The nanobody in this study covered an acidic patch on a PaaI family thioesterase from Kallipyga. A strand rich in glutamate ran through the patch, flanked by a helix and a short loop near the target's N-terminus. The strand offered both charged side chains and backbone groups for hydrogen bonding. All structures and binding effects described here were computed; none was measured.

Target sequence: MIKEENLRFRINHNNFGLHIGVECEEVGEGYAEASMKIGEDLTNPYRIAQGGSLVSLADATMALALVYLDEAVTTIDISYHFMDSIKEGGTAYCRAEVANEGKKIVTLKAEVSDGEKILGISTATYYRLGRPMLPEGWEEREK

Starting nanobody: QVQLQESGGGLVQPGGSLRLSCAASGTTVLIRKMGWYRQAPGKERELVASILASGKINYAESVEGRFTISRDNVKNTLYLQMNSLKPEDTAMYYCRDNRSGSWGQGTQVTVSS

Predicted structure:
């Protein structure tokens, strides 16, 4: 079950995701969708999305798919296969889902698209840290 | 299975206000991309307002500044506050859960002097 405060924590305190413009479209148990507009600051010298930005979208989306665990997790590895490009001004969409939920390790998969074609596919493993997602006092501050 | 039930429509004079509600079951409005749509007679159904899990909101240009979408997690309900209503806002209003593609039955809003 997804708790509102866990979702808010993952969305509002992922400073890097906020910085690059990751928007959480929706989540479910072992599932998430997010999007990211490809602004000038996310492009490579050829004015297409820098590859690392797409990997970052996939990583953020896969982490959102884990909110239902109510548990702190950390990335062990991420693999991303680039299949096509997206130009400045476009919007990248990512769909992520849990492929296998183990006691300590959760395996995820994700697909990144522009709404018409697949831009890449990704897999990742996350380690379950054995403690609640929310640290005590997490809501303490401005931002 | 997702069920959506709209309420709060009615007849109102120009300049008036109404608040629409969409009670949801089989889905959770807090975590889903949800929206309000409307359909006037002889026209296509159009987006009025949407809200993402992130809380980001999008409004149609024709209603921006007058309508406010919101949600209540405890009641699992989506709202549309409609102020400064115009005859052009007359339509059947529908709630939608994006992931399931489900629609409610609709609630009629009629703005007439």
């Amino acid at each position: 079950m997804i708790k509102e405060e866990n979702l808010r924590f993952r969305i509002n305190h992922n400073n890097f995701g906020l910085h690059i413009g990751v928007e959480c479209e929706e989540v479910g148990e072992g599932y998430a969708e997010a999007s990211m507009k490809i602004g000038e600051d996310l492009t490579n010298p050829y004015r297409i999305a820098q590859g690392g930005s797409l990997v970052s979208l996939a990583d953020a989306t896969m982490a959102l798919a884990l909110v239902y665990l109510d548990e702190a997790v950390t990335t062990i590895d991420i693999s991303y296969h680039f299949m096509d490009s997206i130009k400045e001004g476009g919007t990248a969409y990512c769909r992520a889902e849990v492929a296998n939920e183990g006691k300590k390790i959760v395996t995820l998969k994700a697909e990144v698209s522009d709404g018409e074609k697949i831009l890449g596919i990704s897999t990742a493993t996350y380690y379950r840290l054995g403690r609640p997602m929310l640290p005590e006092g997490w809501e303490e501050r401005e931002k | 299975q997702v069920q959506l039930q709209e309420s709060g429509g009615g007849l109102v004079q120009p300049g008036g206000s109404l608040r629409l509600s969409c009670a949801a079951s089989g889905t959770t409005v807090l975590i889903r991309k949800m929206g309000w749509y409307r359909q006037a007679p002889g026209k296509e159904r159009e987006l009025v307002a949407s809200i993402l899990a992130s809380g980001k909101i999008n409004y149609a240009e024709s209603v921006e500044g007058r309508f406010t979408i919101s949600r209540d997690n405890v009641k699992n309900t989506l709202y549309l506050q409609m102020n400064s209503l115009k005859p052009e806002d007359t339509a059947m209003y529908y709630c939608r859960d994006n992931r399931s593609g489900s629609w409610g039955q609709g609630t009629q809003v009629t703005v007439s002097s």

Residues are numbered sequentially along each chain, with no antibody numbering scheme. At the start, the nanobody's CDR1 and CDR2 lay along target residues Glu23 to Val27. CDR1 also reached the target's Ile2 and Glu4, and CDR3 met its Glu26 and Tyr31. Each mutant was made from, and compared with, the best design so far, called the parent. All changes were in the nanobody.

## Mutant 1

Leu30Thr/Ala53Ile altered two loops. Leu30 in CDR1 had rested against the target's Glu4, while Ala53 in CDR2 had made a backbone hydrogen bond with target Glu25 and touched Glu26. Predicted affinity fell sharply, and the mutant could not be placed reliably on the target. A branched isoleucine may have been too bulky where the two backbones met, although the change at position 30 could also have been responsible.

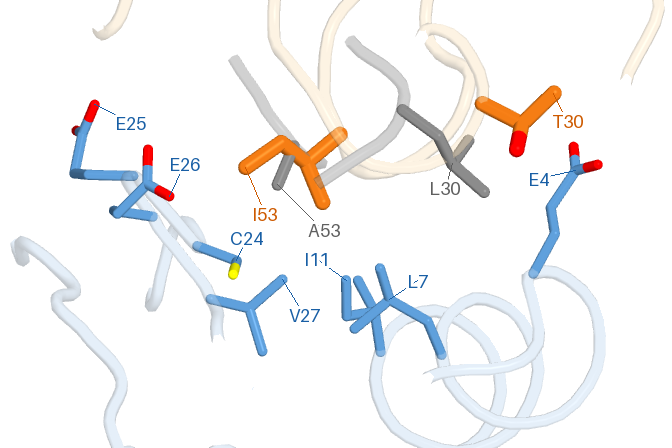
Leu30Thr/Ala53Ile near target Glu4, Glu25 and Glu26, with old side chains in gray, new ones in orange and target residues in blue. The close-ups each come from a single predicted structure, whose polar contacts are dashed; only those that persist from model to model count as bonds in the text.

## Mutant 2

Gly55Ser added a small polar side chain at a CDR2 position that had no lasting contact with the target. Predicted affinity was essentially unchanged, and the parent was kept. The serine found no steady partner either, which probably explains the indifference. Nearby, Ala53 stopped touching target Glu26.

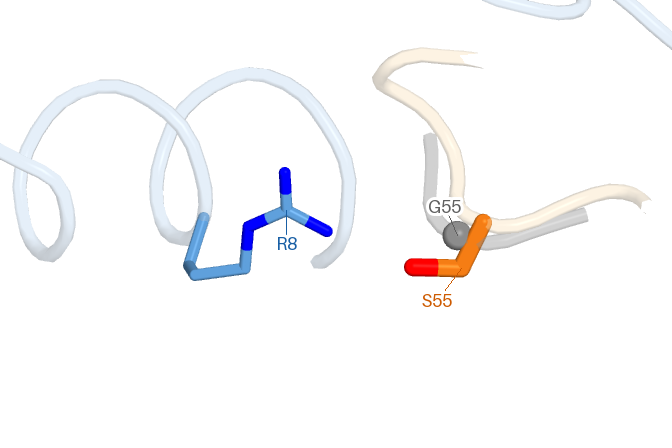
Gly55Ser, shown with target Arg8.

## Mutant 3

In Ile31Val/Ser54Arg, both original residues had hydrogen-bonded backbone to backbone with the target strand. Ile31 in CDR1 had paired with Val27 and leaned on it and Ile2. Ser54 in CDR2 had paired with Cys24, touched it and Ile11, and hydrogen-bonded to Glu23. The combination was computed to be highly unfavorable, leaving no dependable model of the complex. Arginine might seem a natural match for an acidic surface, but it may not have fitted the space that serine occupied. Its effect was not separated from that of the valine.

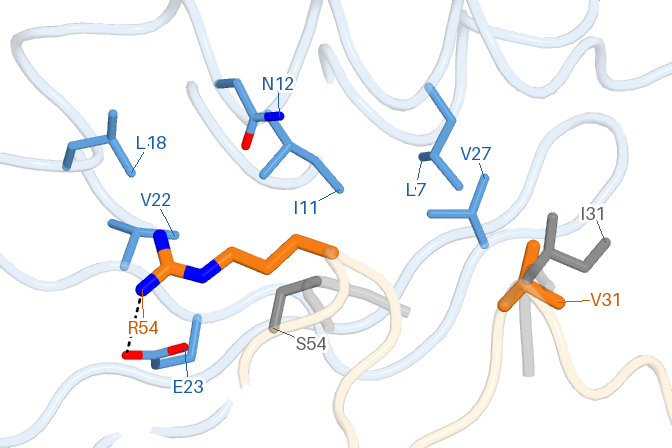
Ile31Val/Ser54Arg among target Leu7, Ile11, Glu23 and Val27.

## Mutant 4

Leu30Ile/Ser54Val placed β-branched side chains at the contact with target Glu4 and at the serine that had engaged target Ile11, Glu23 and Cys24. This was a much poorer predicted binder, with an uncertain binding mode. Valine lacks serine's hydroxyl and adds bulk beside the backbone, either of which could have disturbed the pairing with Cys24. A cost from Ile30 could not be excluded.

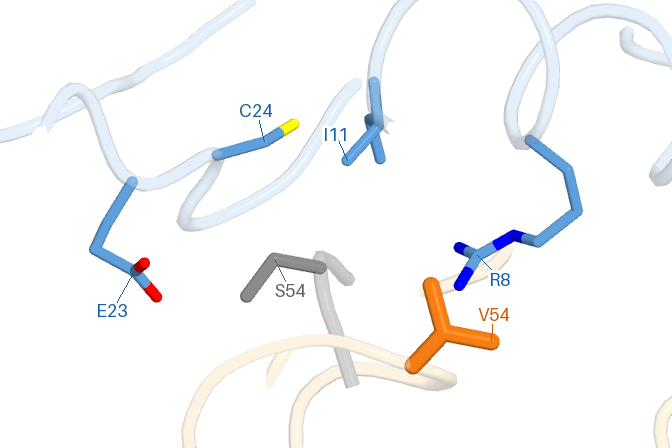
Ser54Val laid onto the parent's pose, beside target Arg8, Ile11, Glu23 and Cys24.

## Mutant 5

Arg32Asn/Arg99His replaced two arginines. Arg32 in CDR1 had hydrogen-bonded to the backbone of target Val27. Arg99 in CDR3 had lain against target Glu26 and Tyr31, with a hydrogen bond to the latter. Predicted affinity dropped steeply, and no trustworthy pose emerged. The shorter asparagine may have failed to reach Val27, and the pair also removed positive charge facing an acidic patch.

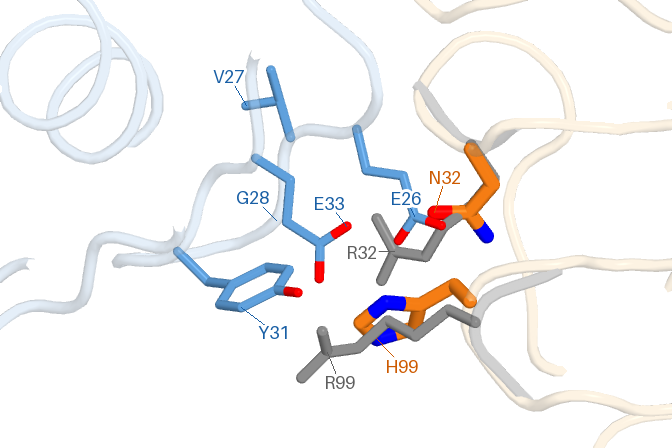
Arg32Asn/Arg99His near target Glu26, Val27 and Tyr31.

## Mutant 6

Arg32Val/Leu52Tyr changed the arginine bonded to target Val27 and the CDR2 leucine that had sat against target Glu25. The pair was computed to be very unfavorable, and the nanobody's position became doubtful. Valine has no side-chain donor to offer the Val27 backbone, and a tyrosine ring may have crowded Glu25. Either could account for the loss.

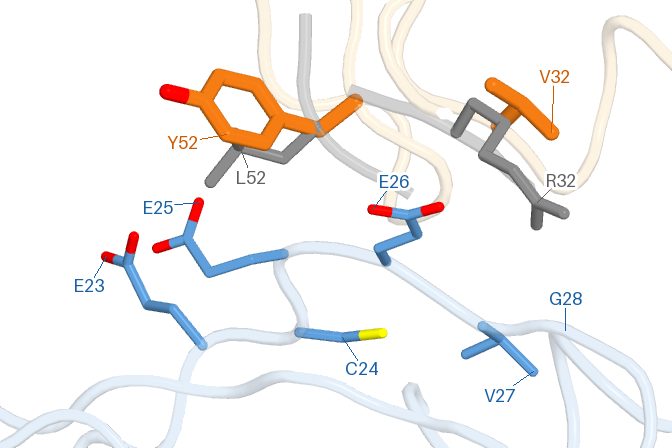
Arg32Val/Leu52Tyr along the target strand, including Glu25 and Val27.

## Mutant 7

Leu30His exchanged the CDR1 leucine beside target Glu4 for a polar ring. Predicted affinity rose, and this mutant became the parent. His30 kept the contact with Glu4, and its neighbor Ile31 now also touched target Leu7, while Ala53 lost its contact with Glu26. A flat, partly polar side chain may have suited the acidic helix surface better than leucine did, though no new hydrogen bond appeared.

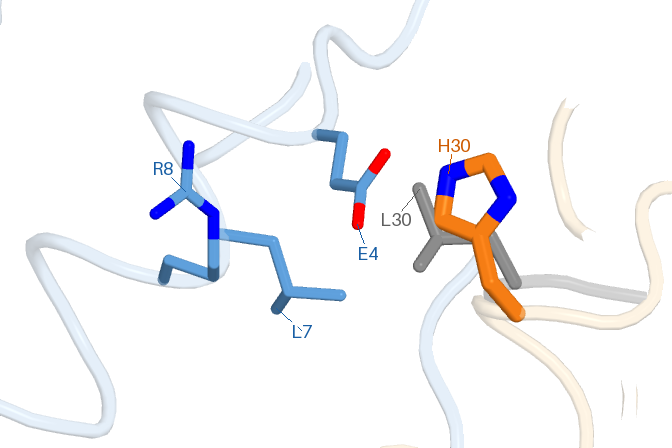
Leu30His beside target Glu4, Leu7 and Arg8.

## Mutant 8

Lys33Arg/Ala53Leu enlarged two residues facing the strand. Lys33 in CDR1 had formed a salt bridge with target Glu25 and bonded through its backbone to Glu26; Ala53 had paired with the Glu25 backbone. The result was a far poorer predicted binder that lacked a credible pose. Arginine preserves the charge but changes its reach and shape. As in mutant 1, a larger residue at position 53 may also have held the backbones apart, though neither mutant tested this alone.

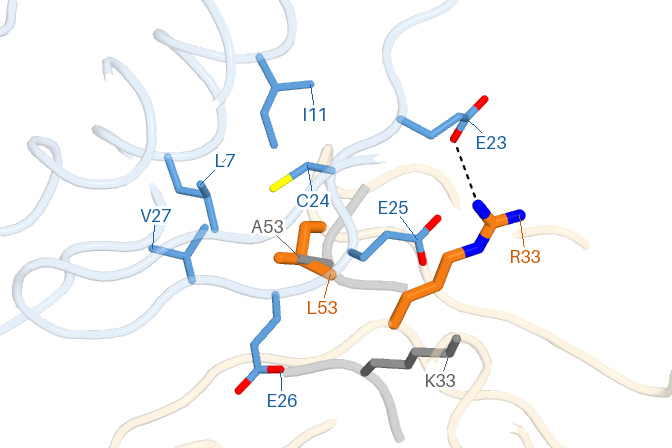
Lys33Arg/Ala53Leu facing target Cys24, Glu25 and Glu26.

## Mutant 9

Ile31Ala/Leu52Ile/Arg99Leu touched all three CDRs. In the parent, Ile31 had contacted target Ile2, Leu7 and Val27, Leu52 had met Glu25, and Arg99 had lain against target Tyr31 and hydrogen-bonded to it. Together the changes were computed to be favorable, and all three were carried forward.

Ala31 retained the backbone bond with Val27 and the contact with Ile2, and Ile52 still met Glu25. Leu99 rested against target Glu26 and Tyr31, bonding to Glu26 through its backbone. Both Ala53 and Ser54 gained hydrogen bonds to the backbone of target Cys24. Meanwhile, Lys56 left target Glu23, and framework Asn73 traded its hydrogen bond with target Glu4 for simple contact. The nanobody may have settled more closely along the strand, but no single change could be credited.

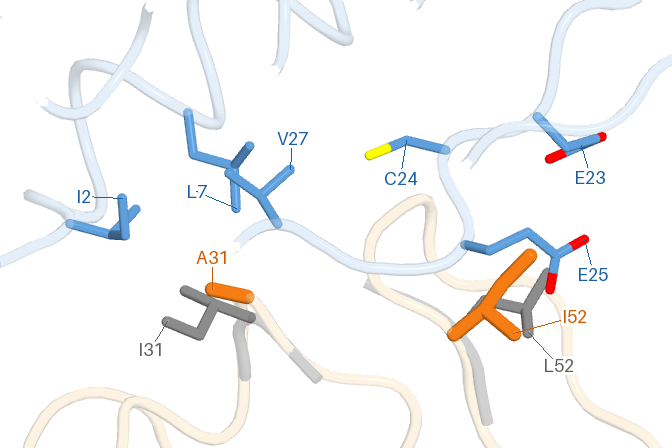
Ile31Ala and Leu52Ile with target Ile2, Leu7, Glu25 and Val27.

## Mutant 10

Arg32Gly/Ile52Phe removed the side chain bonded to target Val27 and put an aromatic ring where isoleucine had met target Glu25. Predicted affinity fell a long way, and the modelled complex was unreliable. The pair echoed mutant 6, again combining a lost hydrogen-bond donor with possible crowding at position 52. Glycine may also have loosened CDR1.

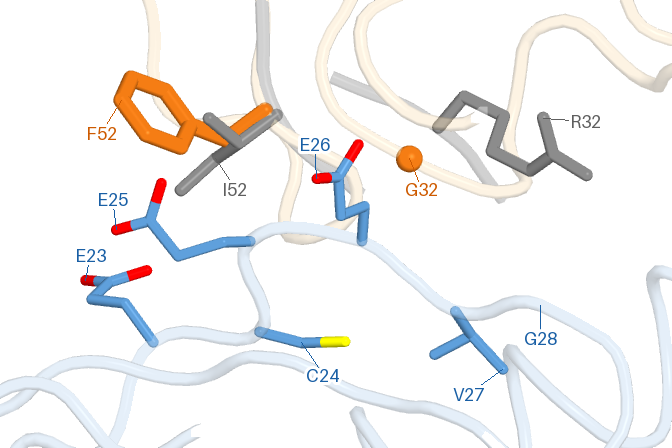
Arg32Gly/Ile52Phe laid onto the parent's pose, near target Glu25 and Val27.

## Mutant 11

His30Tyr/Lys56Thr changed the histidine against target Glu4 and a CDR2 lysine that now sat near the like charge of target Lys37. This was a better predicted binder, and it became the parent.

Tyr30 hydrogen-bonded to the backbone of target Ile2 and Glu4, lay against Lys3 and Glu4, and bonded through its own backbone to Arg8. Thr56 touched target Glu23 and hydrogen-bonded to it, while Ser54 gave up its bond to that residue. Asn73 regained its hydrogen bond to target Glu4. The longer ring's hydroxyl probably helped anchor the target's N-terminal segment, and threonine may have relieved a charge repulsion. Their shares of the gain were not resolved.

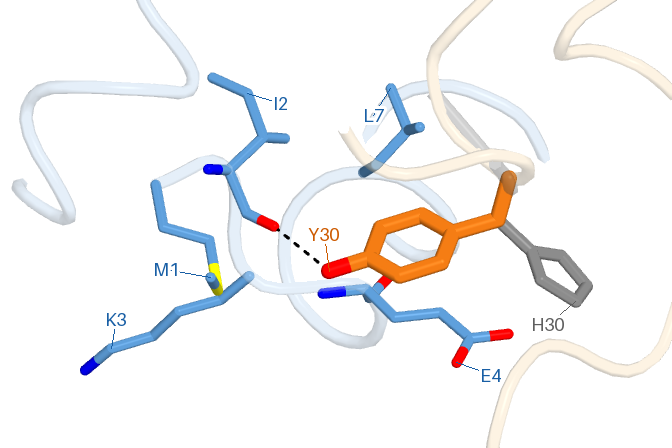
His30Tyr with target Ile2, Lys3, Glu4 and Leu7.

## Mutant 12

Tyr30Phe/Ser54Pro altered the tyrosine bonded to target Ile2 and Glu4, along with the serine bonded to the Cys24 backbone. The changes were computed to be strongly unfavorable, and no convincing pose remained. Both removed hydrogen-bonding groups: phenylalanine lacks the hydroxyl, and proline has neither a hydroxyl nor a backbone NH. Either loss could have mattered.

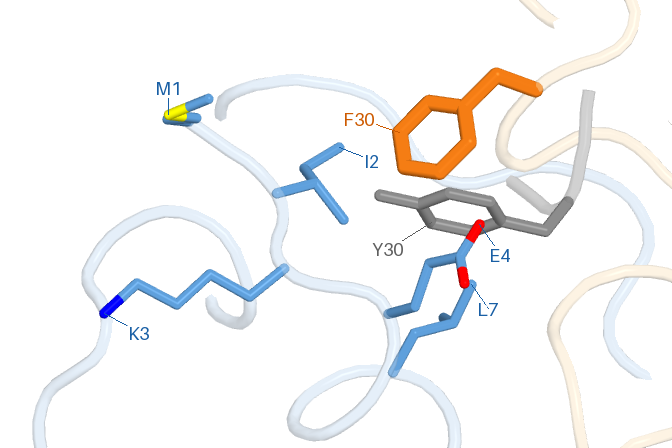
Tyr30Phe near target Ile2, Lys3 and Glu4.

## Mutant 13

Arg32Tyr/Lys33Gly/Leu99Lys replaced the arginine bonded to target Val27, the lysine that had bridged to Glu25 and contacted Glu26, and the leucine against target Glu26 and Tyr31. Predicted affinity plunged, and the nanobody's placement could not be trusted. CDR1 had lost two positive residues that gripped the strand, and a new lysine in CDR3 apparently could not compensate, if it helped at all.

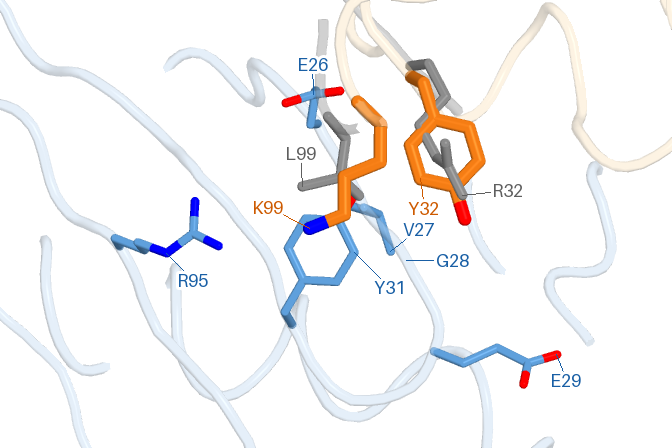
Arg32Tyr and Leu99Lys near target Glu26, Val27 and Tyr31.

## Mutant 14

Tyr30Arg/Thr56Lys introduced positive charges in place of the tyrosine that had held target Ile2, Lys3 and Glu4 and the threonine bonded to target Glu23. The mutant was a poorer predicted binder, and the parent stayed. Arg30 formed a salt bridge with Glu4 and touched Leu7, but tyrosine's hydrogen bonds were gone. Lys56 only grazed Glu23, to which Ser54 bonded again, and Asn73 lost contact with Glu4. The new salt bridge seemed to be worth less than the interactions it displaced.

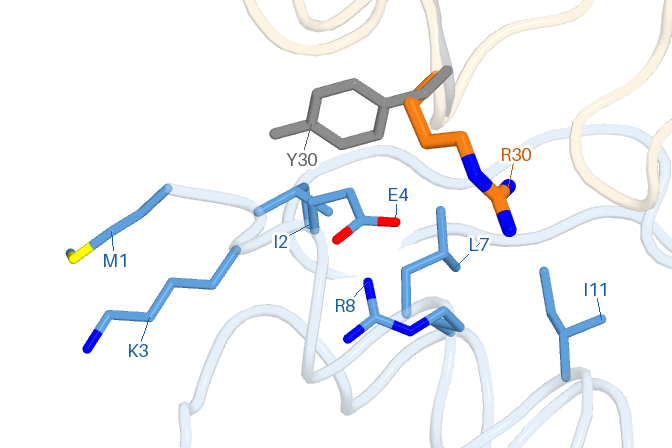
Tyr30Arg with target Ile2, Glu4, Leu7 and Arg8.

## Mutant 15

Tyr30Arg was made alone, again removing the ring bonded to the backbone of target Ile2 and Glu4. Predicted affinity fell markedly. Arg30 once more bridged to Glu4 and touched Leu7, and Ser54 bonded to target Glu23. This time Lys33 lost its salt bridge with target Glu25 and its backbone bond to Glu26, while the nanobody's Asp97 moved away from Glu26. Charge complementarity at position 30 was evidently no substitute for tyrosine's fit. The loosened hold of Lys33 may explain why this mutant fared worse than mutant 14, but the contacts did not reveal why residue 56 made that difference.

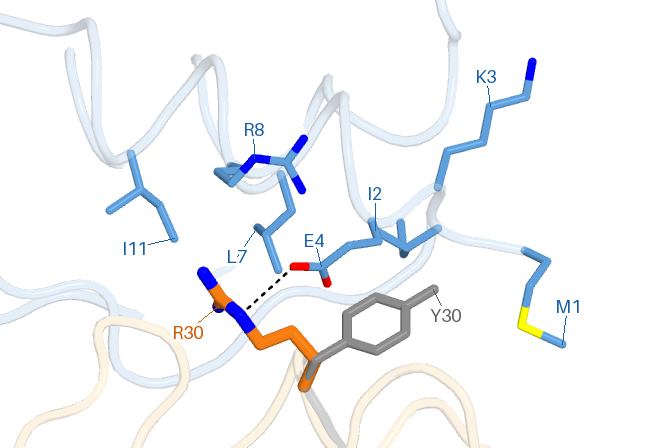
The single change Tyr30Arg beside target Ile2, Glu4, Leu7 and Arg8.

## Mutant 16

Ile52Phe changed only the CDR2 residue lying against target Glu25. It was computed to be highly unfavorable and yielded no reliable complex. This change alone could therefore have accounted for the loss in mutant 10. Since leucine and isoleucine were accommodated, whereas every mutant with a ring here fared badly, the site probably lacked room for an aromatic side chain.

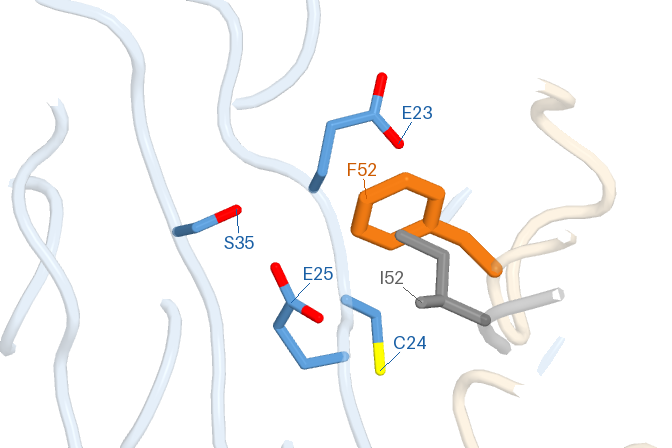
Ile52Phe near target Glu23, Cys24, Glu25 and Ser35.

## The resulting design

Mutant 11 was the best design overall, a far better predicted binder than the starting nanobody, with a confidently modelled interface. It carried Leu30Tyr/Ile31Ala/Leu52Ile/Lys56Thr/Arg99Leu.

Final nanobody: QVQLQESGGGLVQPGGSLRLSCAASGTTVYARKMGWYRQAPGKERELVASIIASGTINYAESVEGRFTISRDNVKNTLYLQMNSLKPEDTAMYYCRDNLSGSWGQGTQVTVSS

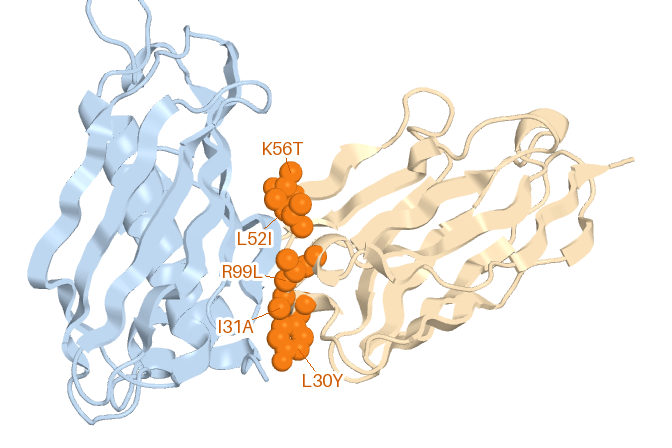
The final complex, with the target in pale blue, the nanobody in pale orange and side chains that differ from the start as orange spheres.

The predictions favored a binder that followed the target strand closely, with backbone hydrogen bonds from nanobody positions 31, 53 and 54 to target Val27, Glu25 and Cys24. Small residues suited these positions: alanine at 31 and 53, and serine at 54. The favored designs also kept Arg32 bonded to target Val27 and Lys33 bridged to Glu25. Every replacement at 32, 33, 53 or 54 accompanied a large predicted loss, though always alongside other changes.

Around this core, the predictions favored a polar ring at position 30, with tyrosine reaching the target's N-terminal backbone, and a branched aliphatic residue at 52. The best design also had threonine at 56 for target Glu23, leucine at 99 against target Glu26 and Tyr31, and hydrogen bonds from Asn73 to target Glu4 and from Asn98 to Glu26. Two like-charge pairs remained unexplored: nanobody Arg71 near target Arg8, and nanobody Asp97 near target Glu26.

The clearest things to avoid were phenylalanine at 52 and arginine at 30, followed by bulk or proline where the backbones paired. Although the patch was acidic, the predictions favored close fit and well-placed hydrogen bonds over added positive charge.